# Side-chain substitutions in a nanobody against phage XkdN-like protein

The target was phage XkdN-like protein, or possibly one domain of it: MQEAFYKENAKAFRERECSIAPRFQRDGKEMLWKIRAISQAENAEIWKKSGEDPKRYESMVLAASVVFPDLKGADLQDSYGVMGAENLLEKMLTAGEFASLQEAVEAVNQ

The starting nanobody, numbered sequentially along its chain, was: EVQLVESGGGVVQPGGSLRLSCVASRINFALWAMAWYRQTPGNQRDWLATISSGGDTRYADSVKGRFTVSRDNAKNTVYLQMNSLRPEDTALYYCRDLILGYWGQGTLVTVSS

Backbone model:
């Protein structure tokens, strides 16, 4: 029935807890990342805010998809000396960890 | 794993046209922006054009007015229509997805008499 497509009857966007960067730990236990799917409207807005720059778009899509850790947190950004969640990702992650995040974000949007 | 496969390259005379295709697999193609680049020997890859998931396009000044990027999301394909080709357009042409950052193998375009 068409009612299945109403927002209140649809399941929420997918979220996953993923291992992205094992070196972030608390009490010897790896802190998992929480990643969410984005809507097409969000994707279009990110494209616009990126100034249509491929490099900025890549980082901004990732930053928008991360639920945990809170990349918008001022204390976290300050600890790496950056402003902006996308700039934080580029500074805090190794190239391999960044690639792992890219794969997780792509996968959650299926 | 993600694959990007470019095709449509070849030898063409100056002033001619070619249409390149890039077929993507194992990626949510319709969601992500795509880009075209080209590379000559000994040089870095030069950005040429970008197309958003919604079809918005942007071009490098060197190709604006001559090249057109488009996409067919039903076929997981991005295209580069190249018109008014010049010898300096001779290069290996690559597509790239802008979420995972994969490159295709490239397709060779040669512009000469």
């Amino acid at each position: 029935m068409q009612e299945a497509f109403y927002k209140e009857n649809a399941k929420a966007f997918r979220e996953r807890e993923c291992s992205i960067a094992p070196r972030f730990q608390r009490d010897g236990k790896e802190m998992l990342w929480k990643i969410r799917a984005i809507s097409q409207a969000e994707n279009a807005e990110i494209w616009k805010k990126s100034g249509e720059d491929p490099k900025r778009y890549e980082s901004m899509v990732l930053a928008a998809s991360v639920v945990f850790p809170d990349l918008k947190g001022a204390d976290l950004q300050d600890s790496y000396g950056v402003m902006g969640a996308e700039n934080l990702l580029e500074k805090m992650l190794t190239a391999g960890e960044f690639a792992s995040l890219q794969e997780a974000v792509e996968a959650v949007n299926q | 794993e993600v694959q990007l496969v470019e095709s449509g390259g070849g030898v063409v005379q100056p002033g001619g046209s070619l249409r390149l295709s890039c077929v993507a697999s194992r990626i949510n193609f319709a969601l992500w922006a795509m880009a075209w680049y080209r590379q000559t020997p000994g040089n870095q890859r030069d950005w040429l054009a970008t197309i958003s998931s919604g079809g918005d396009t942007r071009y490098a000044d060197s190709v604006k007015g001559r090249f057109t990027v488009s996409r067919d999301n039903a076929k997981n394909t991005v295209y580069l229509q190249m018109n008014s080709l010049r010898p300096e357009d001779t290069a290996l042409y690559y597509c790239r997805d802008l979420i995972l950052g994969y490159w295709g193998q490239g397709t060779l375009v040669t512009v000469s008499s």

All structures and effects described here were predicted by a model and remain untested by experiment.

## The CDR3 and CDR1 loops

The first variant, D97R, reversed the charge of the binder's Asp97, a CDR3 residue that only grazed target Glu58. Predicted affinity fell sharply, and the model could not place the nanobody reliably. So faint a contact did not explain the loss; Asp97 may have helped shape the loop.

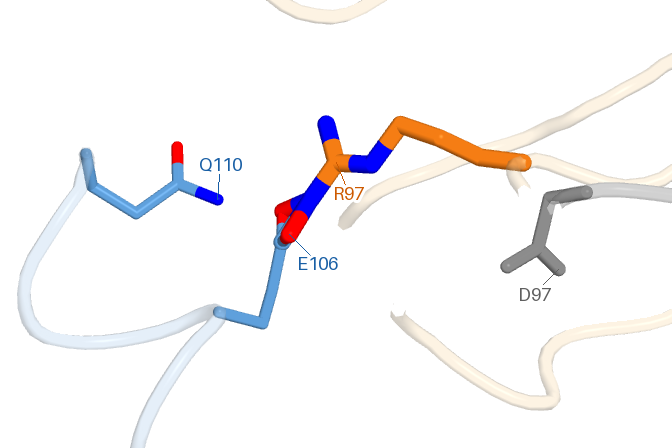
D97R near target Glu106 and Gln110, with the old side chain gray, the new one orange and target residues blue. Only one of the repeated predictions is pictured each time, with dashes for its possible hydrogen bonds; the text goes by what most predictions agree on, which may be fewer bonds.

Also in CDR3, I99Q replaced an isoleucine that lay against target Val61 and Glu106 and hydrogen-bonded through its backbone to Gln102. Predicted affinity was far lower, with no dependable binding arrangement. A polar amide was probably a poor substitute for the branched hydrocarbon beside Val61.

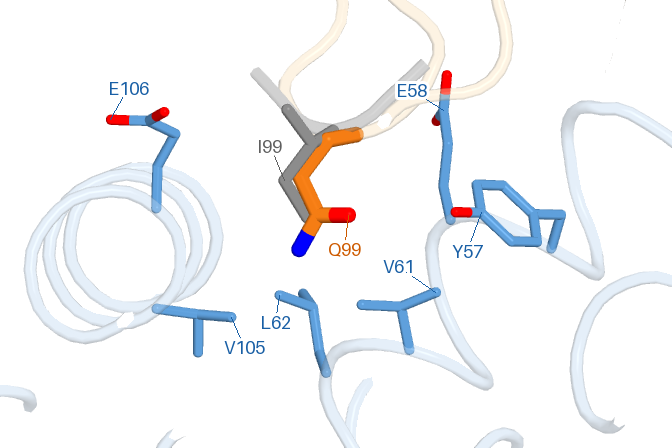
I99Q laid onto the earlier pose, with target Val61, Leu62, Val105 and Glu106.

In CDR1, Trp32 rested on target Val61, Glu106 and Asn109 and formed a hydrogen bond with Glu106. With W32M, predicted affinity fell steeply and the complex became uncertain. Methionine is hydrophobic too, but lacks the broad ring and the NH donor that this site likely needed.

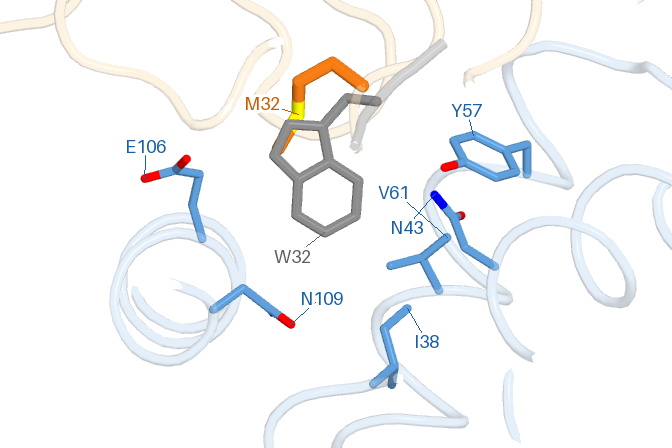
W32M laid onto the earlier pose, with target Val61, Glu106 and Asn109.

The next variant combined N28A and L100F. Asn28 in CDR1 hydrogen-bonded to target Glu106 and the Asn109 backbone and touched Gln110, while Leu100 in CDR3 leaned on Gln102, Glu103 and Glu106. Predicted affinity was much lower, and no clear pose emerged. Either the lost amide or the bulkier ring could have been responsible.

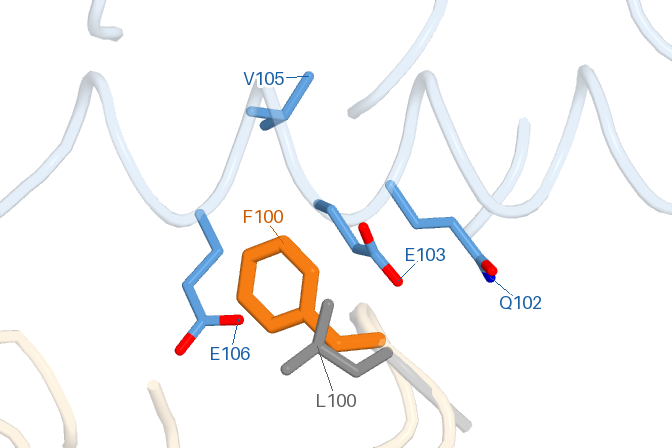
L100F with target Gln102, Glu103, Val105 and Glu106.

I99L exchanged the isoleucine against target Val61 and Glu106 for its isomer. Predicted affinity fell a long way, leaving the binding mode unresolved. Both leucine and glutamine lack isoleucine's branch next to the backbone, so shape seemed to matter here beyond hydrophobicity.

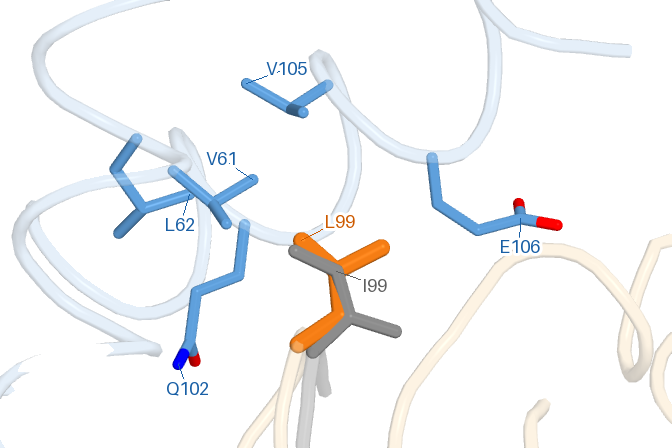
I99L with target Val61, Gln102, Val105 and Glu106.

## Contacts with target Glu52, Glu106 and Asn43

R58G removed a CDR2 side chain from a position that hydrogen-bonded to the backbone of target Gly51 and lay along Glu52. The result was far lower predicted affinity and no trustworthy placement. Glycine presumably could not replace a long, positive side chain reaching toward this acidic loop.

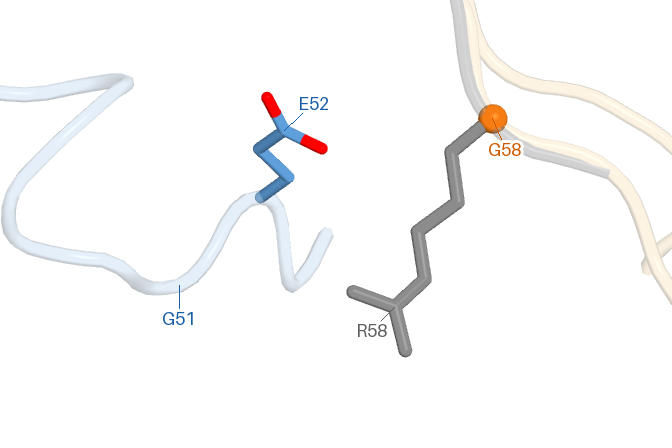
R58G laid onto the earlier pose, with target Gly51 and Glu52.

N28I and D56E were tried together. Asn28 made its hydrogen bonds around target Glu106, and Asp56 in CDR2 sat near the like-charged target Glu52. Predicted affinity fell heavily, and the interface was left undefined. Isoleucine offered no side-chain hydrogen bonds and glutamate kept the negative charge, but their effects could not be separated.

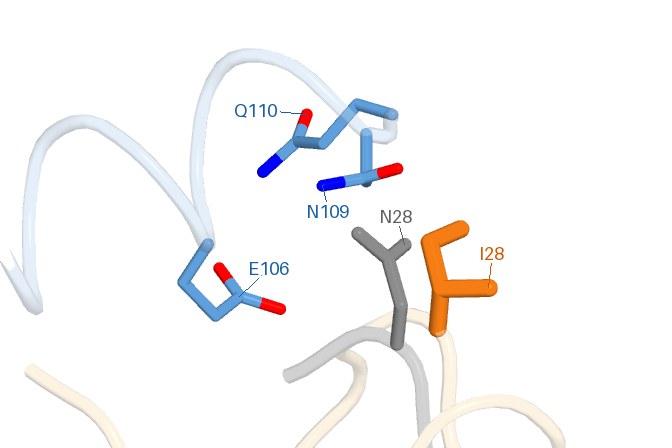
N28I laid onto the earlier pose, with target Glu106, Asn109 and Gln110.

L100I, on its own, altered the branching of the leucine lying across target Gln102, Glu103 and Glu106. Predicted affinity was much lower, without a convincing complex. Leucine's particular outline may have suited this helix surface better than either isoleucine or the earlier phenylalanine.

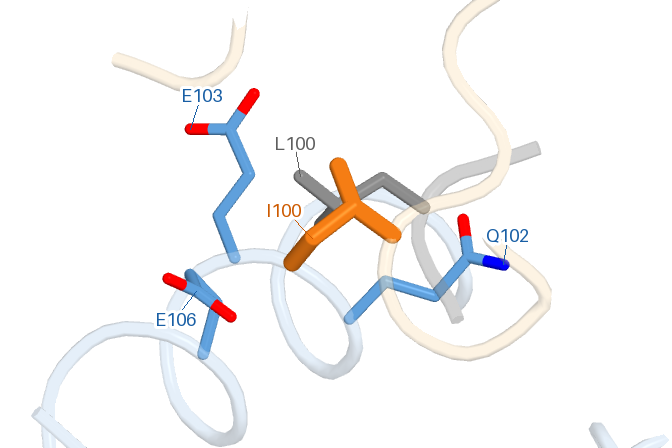
L100I with target Gln102, Glu103 and Glu106.

L31V shortened a CDR1 residue that touched target Asn43 and Asn109 and hydrogen-bonded to Asn43 through its backbone. Predicted affinity rose, and this variant replaced the starting sequence as the working design. Val31 kept the backbone bond but gave up the packing against both asparagines. The contacts did not account for the gain, though a smaller hydrophobic group may have sat more easily among polar neighbors.

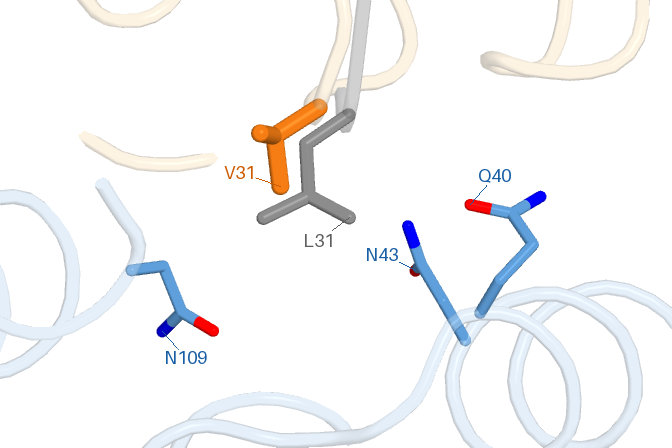
L31V with target Gln40, Asn43 and Asn109.

## Around target Trp47, Tyr57 and Val61

With Val31 in place, S52I enlarged a CDR2 serine that nestled against target Trp47. Predicted affinity fell far below that of the working design, and no reliable pose was found. Isoleucine often pairs well with aromatic rings, but there may have been too little room.

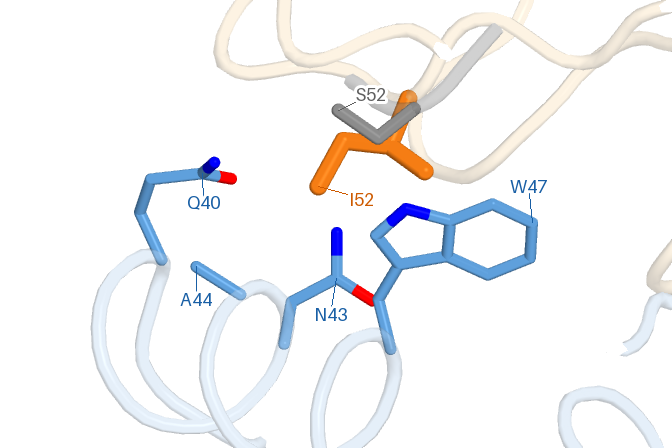
S52I with target Gln40, Asn43, Ala44 and Trp47.

W32R put a positive charge in place of the ring that met target Val61, Glu106 and Asn109. Predicted affinity was again far lower, with the nanobody's position in doubt. Arginine could in principle pair with Glu106, but like methionine it probably could not reproduce tryptophan's flat packing surface.

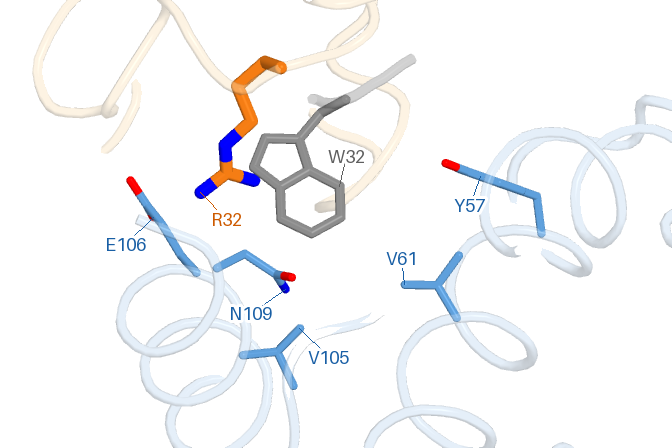
W32R with target Tyr57, Val61, Glu106 and Asn109.

The binder's Leu98, in CDR3, packed against target Pro54 and Tyr57. L98N brought a large fall in predicted affinity and no settled interface. Asparagine is close to leucine in size, so the likely cost was a polar group facing these largely nonpolar rings.

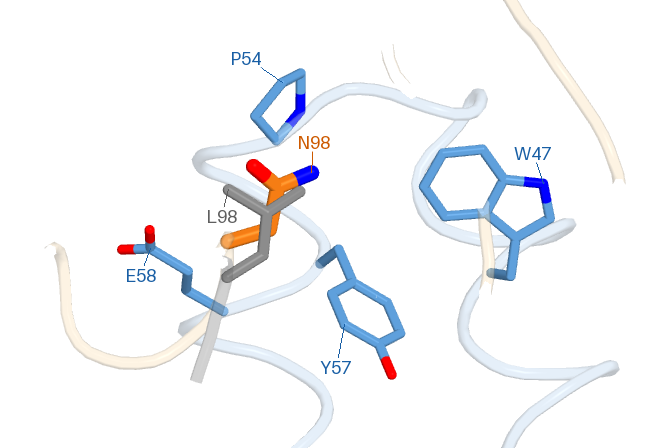
L98N laid onto the earlier pose, with target Trp47, Pro54, Tyr57 and Glu58.

Another variant paired T50I, at a CDR2 threonine touching target Trp47, with L98Y, at the leucine beside Pro54 and Tyr57. Predicted affinity was much lower, and the model gave no firm arrangement. Both substitutions added bulk, and either might have crowded this patch.

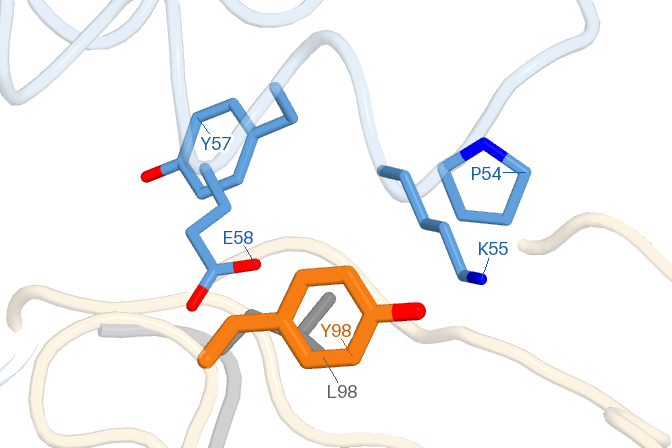
L98Y with target Pro54, Lys55, Tyr57 and Glu58.

S52Q and D97E lengthened the serine against target Trp47 and an aspartate that by then had no lasting target contact. Predicted affinity fell sharply, with no credible pose. Crowding at position 52 would fit the isoleucine result, and a disturbed CDR3 would fit D97R, so the cause stayed open.

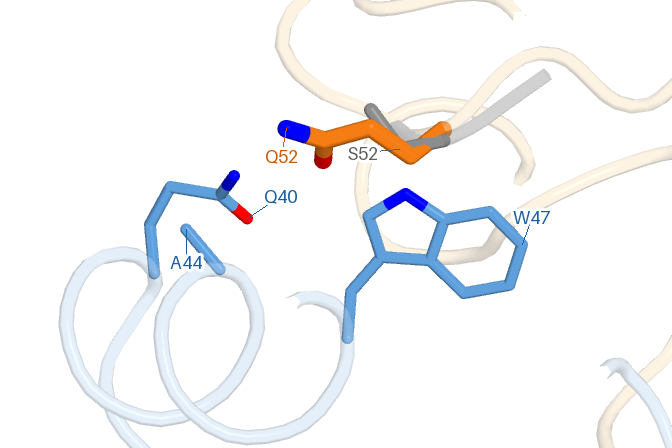
S52Q with target Gln40, Ala44 and Trp47.

## CDR2, CDR3 and the target's acidic residues

R58K was combined with Y102R. In the working design, the binder's Arg58 lay along target Glu52, and its Tyr102, in CDR3, just brushed Glu103. Predicted affinity was higher, and both substitutions were carried forward. Lys58 stayed against Glu52 and restored the hydrogen bond to the Gly51 backbone, Arg102 formed a salt bridge with Glu103, and the binder's Leu98 gained contact with target Glu58. Positive side chains plausibly suited these acidic sites, although neither substitution could be credited alone.

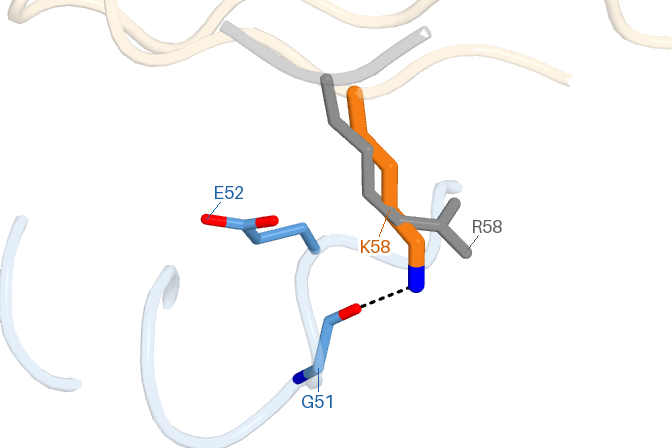
R58K with target Gly51 and Glu52.

T50M gave a longer, unbranched side chain to the CDR2 position where threonine touched target Trp47. Predicted affinity rose greatly, and the variant became the working design. Met50 kept that contact and also reached target Asp53 and Pro54. Nearby, the binder's framework Trp47 settled against target Glu52, while its Asp56 packed on target Trp47 and its Lys58 hydrogen-bonded to that residue's backbone. Flexible methionine probably filled space that shorter, branched side chains could not reach.

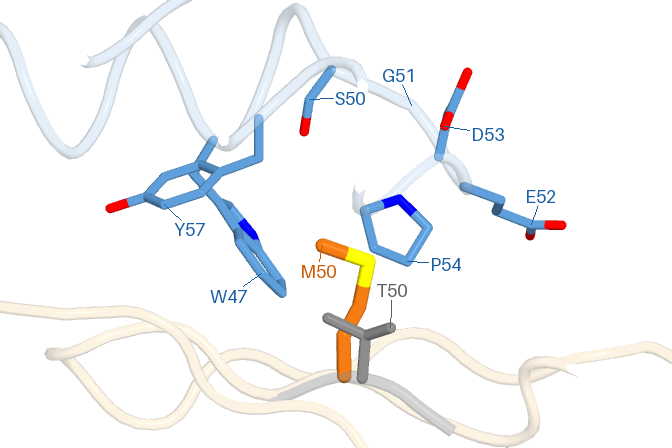
T50M with target Trp47, Glu52, Asp53 and Pro54.

## What the target wanted from a binder

The best design carried L31V, T50M, R58K and Y102R, and had a confidently modelled interface and far higher predicted affinity than the start: EVQLVESGGGVVQPGGSLRLSCVASRINFAVWAMAWYRQTPGNQRDWLAMISSGGDTKYADSVKGRFTVSRDNAKNTVYLQMNSLRPEDTALYYCRDLILGRWGQGTLVTVSS

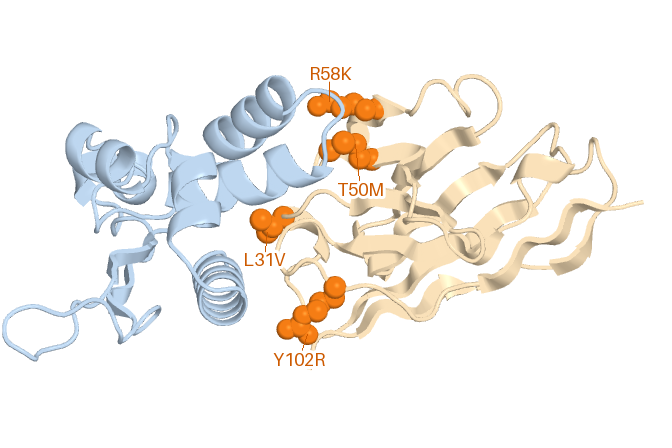
The whole final complex, with the target pale blue, the binder pale orange and side chains that differ from the start as orange spheres.

The predictions favored closely fitted hydrophobic side chains on the binder: Met50 against target Trp47 and Pro54, Leu98 against Pro54 and Tyr57, and Trp32, Ile99 and Leu100 around Glu106. Small residues suited the neighboring sites, with valine at position 31 and serine at 52.

They also favored positive or hydrogen-bonding partners for the target's glutamates. The binder's Lys58 and Lys64 met Glu52, Arg96 paired with Glu58, Arg102 paired with Glu103, and Asn28 bonded to Glu106, although none of these residues was changed in isolation except at position 58.

The changes to avoid, by these predictions, were losing the ring at binder position 32, stripping the side chain from 58, adding branched bulk at 52, reversing the charge at 97, and putting polar residues at 98 or 99. Even exchanging leucine and isoleucine at 99 or 100 was costly in the model.